Tuning a nanobody against the YidE RCK domain

The starting design is a 117-residue nanobody that sits across strands and neighbouring loops of its target, the RCK C-terminal domain of the putative transport protein YidE from Escherichia coli O127:H6. The structures and binding effects described here, however plausible, are computed rather than measured.

Target: DTSLSTKGTDLRVERVVVTNENVLGKRIRDLHFKERYDVVISRLNRAGVELVASSDISLQFGDILNLVGRPSAIDAVANVLGN

Starting nanobody: EVQLVESGGGLVQPGRSLTLSCAASGSGFSDDLMGWYRQAPGKQRELVAAIILDQTIYADSVKGRFTISRDNAKNSIYLQMNSLRPEDTALYYCARTNEDEGIRFYWGQGTQVTVSS

Modelled complex:
Amino acid sequence: DTSLSTKGTDLRVERVVVTNENVLGKRIRDLHFKERYDVVISRLNRAGVELVASSDISLQFGDILNLVGRPSAIDAVANVLGN
Amino acid sequence: EVQLVESGGGLVQPGRSLTLSCAASGSGFSDDLMGWYRQAPGKQRELVAAIILDQTIYADSVKGRFTISRDNAKNSIYLQMNSLRPEDTALYYCARTNEDEGIRFYWGQGTQVTVSS
Repeated sequence: DTSLSTKGTDLRVERVVVTNENVLGKRIRDLHFKERYDVVISRLNRAGVELVASSDISLQFGDILNLVGRPSAIDAVANVLGN
Repeated sequence: EVQLVESGGGLVQPGRSLTLSCAASGSGFSDDLMGWYRQAPGKQRELVAAIILDQTIYADSVKGRFTISRDNAKNSIYLQMNSLRPEDTALYYCARTNEDEGIRFYWGQGTQVTVSS
């Protein structure tokens, strides 16, 4: 079986829920997560619908974002996105 | 069944270039997180570069020297390695994960890159 866990990688994919009022209504491009943290948002789930996370999409409360990046960087972005 | 086949490794002198290739099978390639990892003897496997959709992530040690790219029509990713150094010597692995299956990486067999004078 070539299906392996993420152990030994320096890259994680995490799902994070948007709850921070300070990011609501901002477009993904305006958050600068790639520039600041080397973290990318690949997908967004909104009310059960899976969307490709276009840089033009504005965040809403309850959005679930797929973050790709290093663990410490993901933790930092998660703190920006919610509590 | 997901299969990943790496190629392009070899023995090269410092300062030279190599291009690694990885061909993936199965459906869903264009949506998957793909990457290159490497493991030197006695060390843990480490990220070299990753690509998801049109976005890339690089290890600090290779930024400016290595470029990852994706060709969805060929179900393949590539790693252009320029200005190679002895410390780049490692077994290079292609990796693939489907975000819908959680955090699970599929790995190839690896291709050896040796940088030595």

Numbering is sequential along each chain, with no antibody scheme. All three binding loops (CDRs) take part. The nanobody's Leu33, Gln55 and Ile57, with framework Leu47, cover a hydrophobic patch formed by target Leu11, Val40 and Val68. Its Asp31 and Glu99 form salt bridges with target Arg43. This design is the first baseline, and all mutations are in the nanobody.

Q: What do Tyr58Lys in CDR2 and Asp100Trp in CDR3 do together?

A: The mutant is a comparable predicted binder, so the baseline stays. Both original residues only graze the target. Lys58 adds a backbone hydrogen bond to target Arg70, and Trp100 lies against target Arg15, Arg43, Glu50 and Asn66, yet these additions bring no clear benefit.

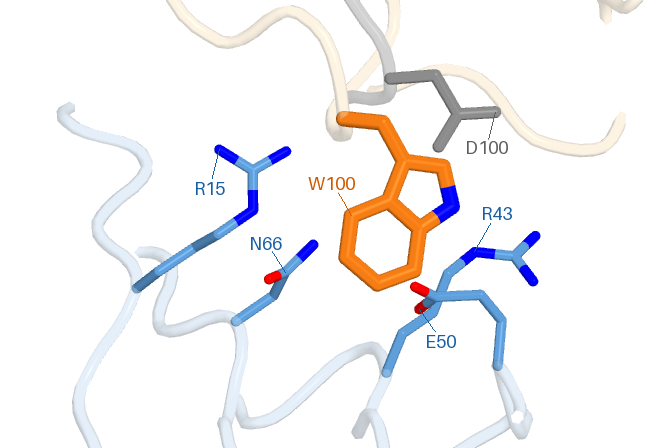
Asp100Trp, with the old side chain gray, the new one orange, and target Arg15, Arg43, Glu50 and Asn66 blue. In every panel, a dashed line is a polar contact in that particular model; a bond that most other predictions lack is treated as absent in the text.

Q: How does Phe105Leu in CDR3 fare?

A: Predicted binding is about the same, and the mutation is not kept. The aromatic ring brushes target Ser3, Leu4 and Leu11, whereas leucine rests on target Thr9. The ring appears dispensable.

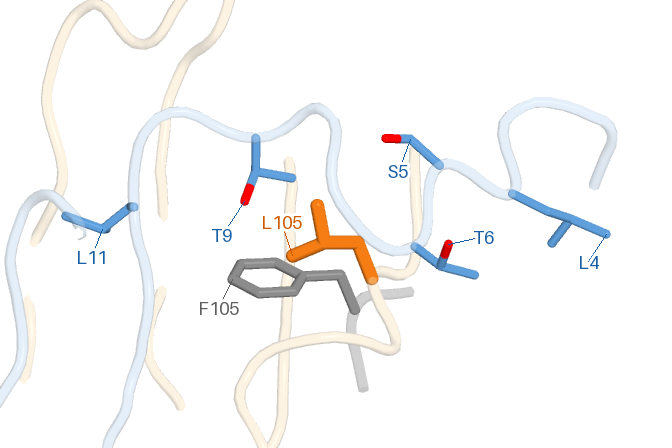
Phe105Leu near target Leu4, Thr9 and Leu11.

Q: What if Phe105Leu comes with Asp31Arg in CDR1?

A: This is a better predicted binder and becomes the baseline. Position 31 trades its salt bridge with target Arg43 for one with target Glu50, despite bringing two arginines close together. The pose shifts, with Leu105 meeting target Ser3 and nanobody Ile52 meeting target Val40. Since Phe105Leu alone changes little, Arg31 probably drives the gain, perhaps with the leucine's help.

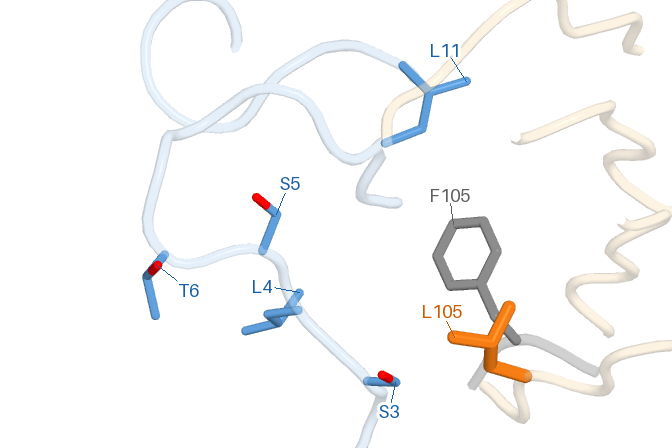
Phe105Leu near target Ser3, Leu4 and Leu11.

Q: What follows from Thr56Ile in CDR2 plus Asp100Ser in CDR3?

A: A far poorer predicted binder results, and it is discarded. In the baseline, Thr56 makes a backbone hydrogen bond to target Lys34, and Asp100 pairs with target Arg43. Losing that charge pair may matter, but the mutant cannot be placed reliably, and neither mutation is tested alone.

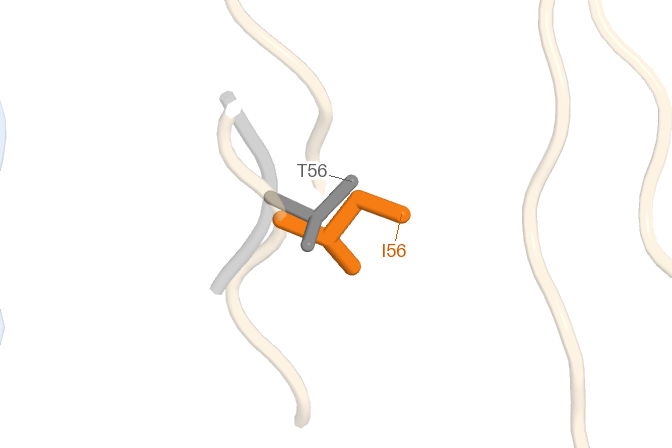
Thr56Ile, with no target residue near enough to draw.

Q: And Ile52Glu in CDR2 with Glu99His in CDR3?

A: The mutant is a much poorer predicted binder and is dropped. Ile52 originally rests on target Val40 and Ser42, while Glu99 bonds to target Arg15, Ser42 and Arg43. The new pose is uncertain, but both putting a charge beside valine and taking one away from arginine could be costly.

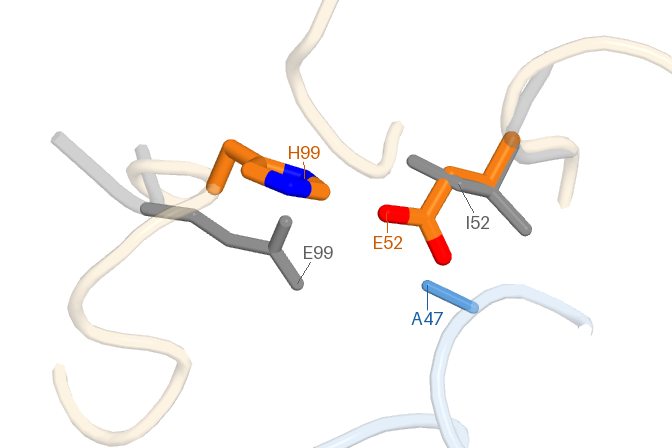
Glu99His and Ile52Glu with target Ala47, the old binder laid onto the new pose.

Q: What does Ile103Lys do in CDR3?

A: It makes a poorer predicted binder, so isoleucine stays. Packing against target Thr2 and Val13 gives way to a salt bridge with target Glu14, close to the like charge of target Arg12. The pose shifts and CDR2 loses some hydrophobic contact, which the new bridge apparently cannot repay.

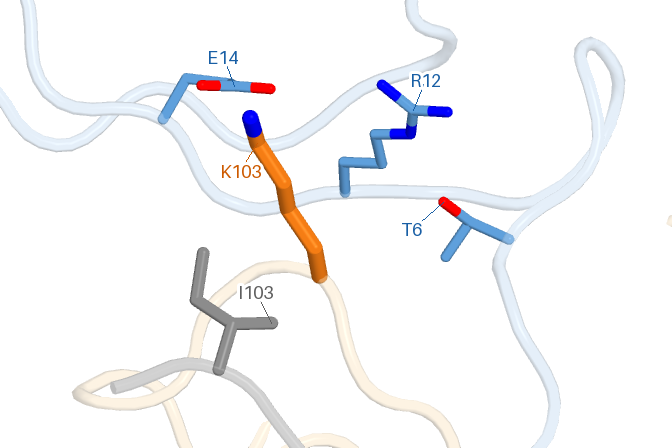
Ile103Lys with target Thr6, Arg12 and Glu14, the old binder laid onto the new pose.

Q: How do Arg31Glu in CDR1 and Ile57Met in CDR2 compare with the baseline?

A: They give a similar predicted binder and are not adopted. Glu31 gives up the bridge to target Glu50 but makes a backbone hydrogen bond to target Arg43, which also pairs with nanobody Asp32. Methionine still covers the hydrophobic patch. Either both changes are tolerated or their effects cancel.

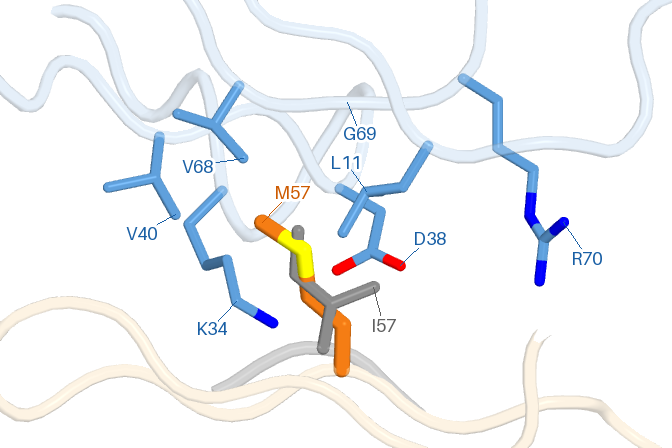
Ile57Met among target Leu11, Asp38, Val40 and Val68.

Q: What about Ile57Ser at the same CDR2 position?

A: Serine yields a far poorer predicted binder, and the baseline stands. Ile57 lies against target Leu11, Asp38 and Val40, and without it no dependable pose emerges. Unlike methionine, serine is probably too small and polar to cover this surface.

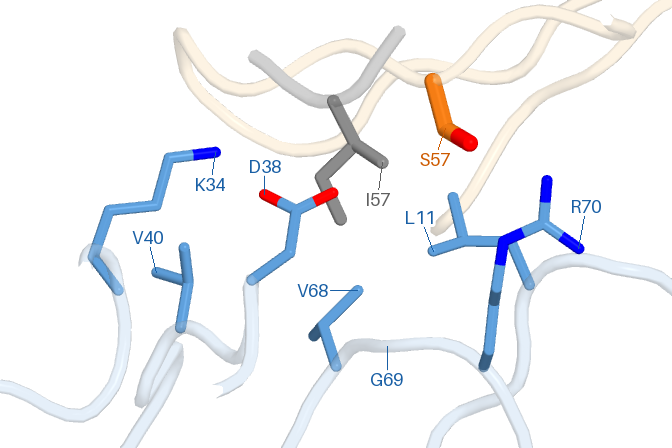
Ile57Ser among target Leu11, Asp38, Val40 and Val68.

Q: What happens with Leu33Phe in CDR1 and Glu99Phe in CDR3?

A: The pair is set aside as a much poorer predicted binder. Leu33 normally fits against target Leu11 and Val68, where a ring may be too bulky, and Phe99 cannot reproduce glutamate's salt bridge to target Arg43. With the pose unresolved, both explanations are tentative.

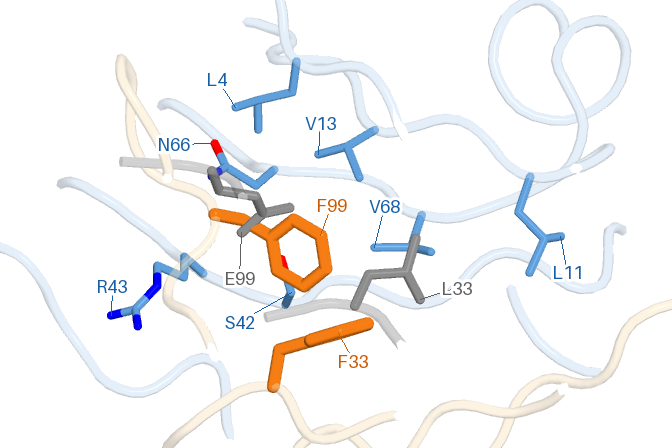
Glu99Phe and Leu33Phe with target Leu11, Ser42, Arg43 and Val68.

Q: What is the effect of Ile52Val in CDR2?

A: The mutant is a better predicted binder and the new baseline. Valine, one carbon smaller, touches the same target residues, Val40 and Ser42. Elsewhere, nanobody Asp32 replaces Glu99 in bridging to target Arg43, and nanobody Glu101 gains a backbone hydrogen bond to target Arg15. The smaller side chain may let the loops settle differently, though its own contacts do not explain the gain.

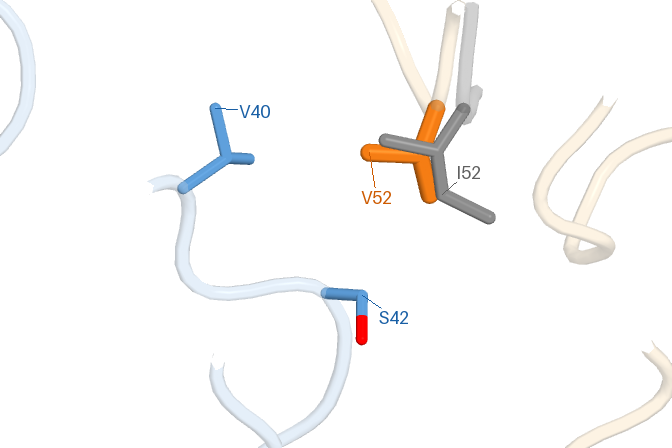
Ile52Val beside target Val40 and Ser42.

Q: How do Leu53Asn and Gln55His, both in CDR2, turn out?

A: They produce a poorer predicted binder and are left behind. Asn53 hydrogen bonds to the backbone of target Ser42, which leucine only skims, and His55 preserves contact with target Val40. However, nanobody Val52 and Ile57 both lose their hold on that valine, which may outweigh the added hydrogen bonding.

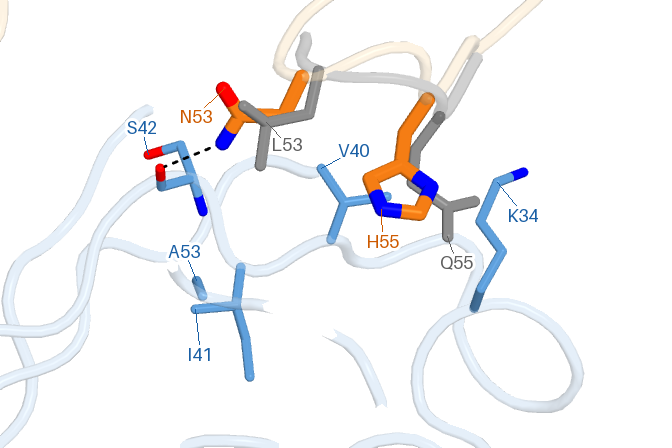
Leu53Asn and Gln55His near target Val40, Ile41 and Ser42.

Q: What comes of Arg31Tyr in CDR1 with Glu99Trp in CDR3?

A: This is a far poorer predicted binder, so neither is kept. The mutations remove the arginine that pairs with target Glu50 and the glutamate that hydrogen bonds to target Ser42 and Asn66. Large aromatics may suit these polar partners badly, but there is no trustworthy pose to check.

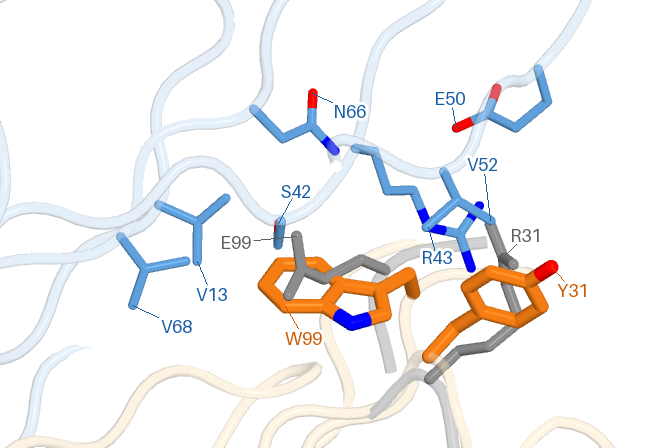
Glu99Trp and Arg31Tyr with target Ser42, Arg43, Glu50 and Asn66.

Q: What if CDR3 takes Glu99Gln and Leu105Tyr?

A: The result is a poorer predicted binder, and the baseline holds. Gln99 retains much of glutamate's contact, and Tyr105 reaches target Leu4, Thr6 and Val13, where leucine hardly engages. Losing a negative charge near target Arg43 might be responsible, as might the lost bond between nanobody Glu101 and target Arg15.

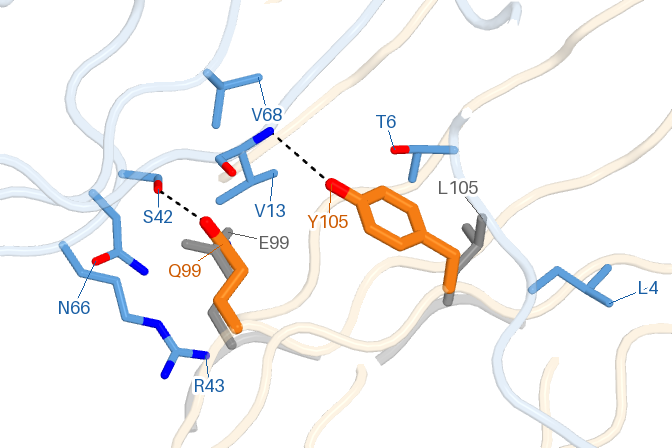
Glu99Gln and Leu105Tyr with target Leu4, Thr6, Val13, Ser42 and Arg43.

Q: How does CDR1 respond to Arg31Gln and Asp32Glu?

A: A much poorer predicted binder emerges and is rejected. Arg31 and Asp32 form salt bridges with target Glu50 and Arg43, respectively, whereas their replacements scarcely reach the surface. Losing both links plausibly loosens CDR1, even though nanobody Glu99 regains its bridge.

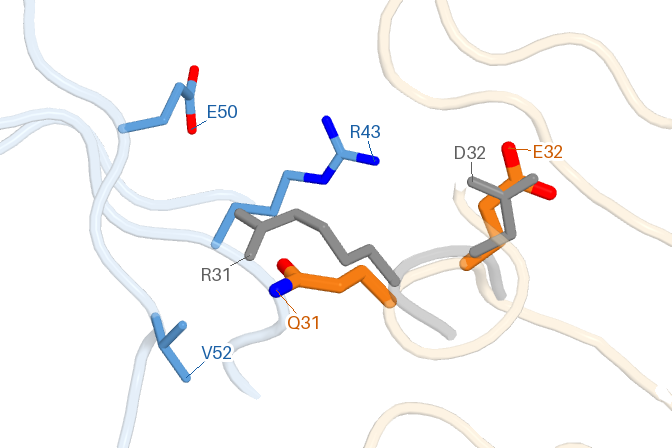
Arg31Gln and Asp32Glu near target Arg43, Glu50 and Val52.

Q: Where do Arg31Lys in CDR1 and Thr97Ile in CDR3 lead?

A: They lead to a poorer predicted binder, leaving the baseline unchanged. Lysine keeps the bridge to target Glu50 but loses arginine's backbone hydrogen bond to target Arg43. Ile97 rests on target Leu4 and Val13. Meanwhile, nanobody Ile57 loses its packing on the hydrophobic patch, a possible cause of the decline.

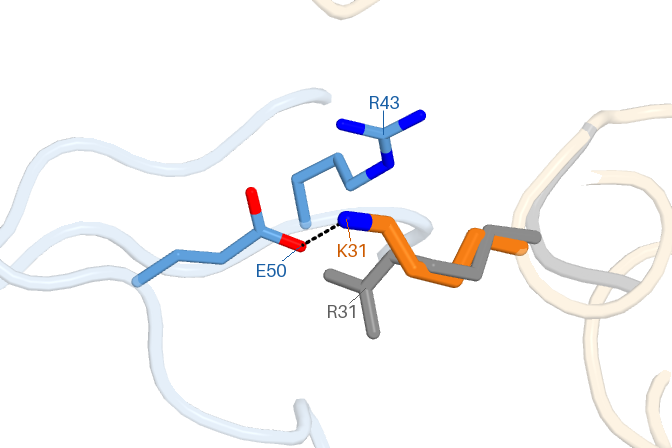
Arg31Lys beside target Arg43 and Glu50.

Q: What if Thr97Ile is paired with Leu33Ile in CDR1?

A: The mutant is a better predicted binder, and both mutations are kept. Threonine only grazes target Val13, while Ile97 sits against it and target Thr6. Ile33 lets go of target Leu11 but stays on target Val68, which nanobody Val52 now reaches too. Nanobody Glu99 takes back the target Arg43 bridge from Asp32. Snugger hydrophobic packing may explain the gain, though neither mutation can be credited alone.

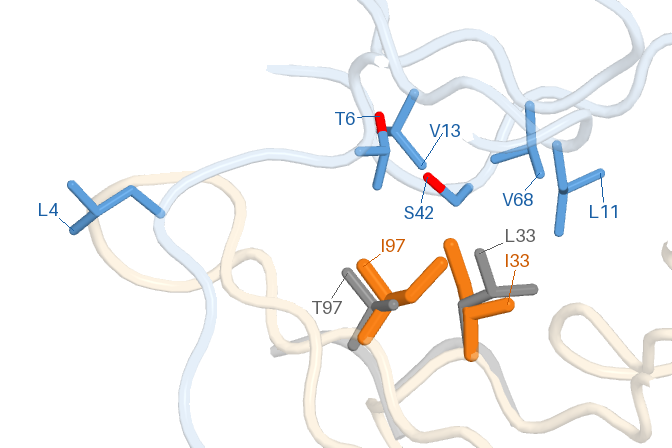
Leu33Ile and Thr97Ile with target Thr6, Leu11, Val13 and Val68.

This last mutant is the best design overall and a far better predicted binder than the start, with a confidently modelled interface. It carries Asp31Arg, Leu33Ile, Ile52Val, Thr97Ile and Phe105Leu.

Final nanobody: EVQLVESGGGLVQPGRSLTLSCAASGSGFSRDIMGWYRQAPGKQRELVAAIVLDQTIYADSVKGRFTISRDNAKNSIYLQMNSLRPEDTALYYCARINEDEGIRLYWGQGTQVTVSS

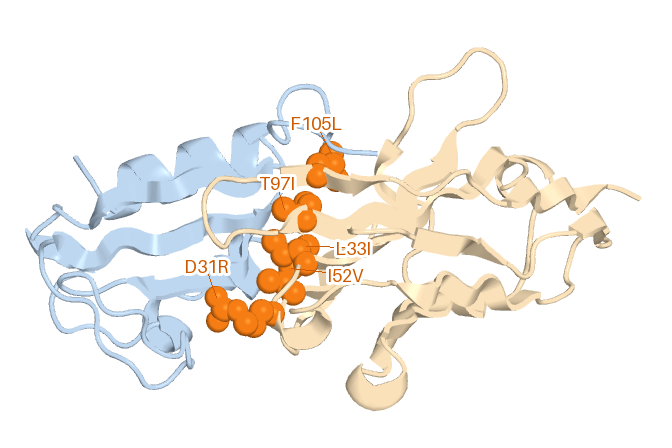
The final complex, with the target pale blue, the binder pale orange and side chains that differ from the start as orange spheres.

The predictions favor a binder that covers this target's hydrophobic strand residues with aliphatic side chains. That means isoleucine at 33, valine at 52 and a sizeable nonpolar residue at 57 around target Val40 and Val68, with isoleucines at 97 and 103 against target Val13. Alongside this packing, they favor Glu99 facing target Ser42, Arg43 and Asn66, Asp100 pairing with target Arg43, and Arg31 reaching target Glu50, although glutamate at 31 is tolerated in company with Met57.

They argue against serine at 57, lysine at 103, and new polar bonds that come at the expense of CDR2 packing. Every mutant that replaces Glu99 is also a poorer predicted binder, especially those with an aromatic side chain there, so that glutamate is best retained, with the caveat that each of those mutants carries a second mutation.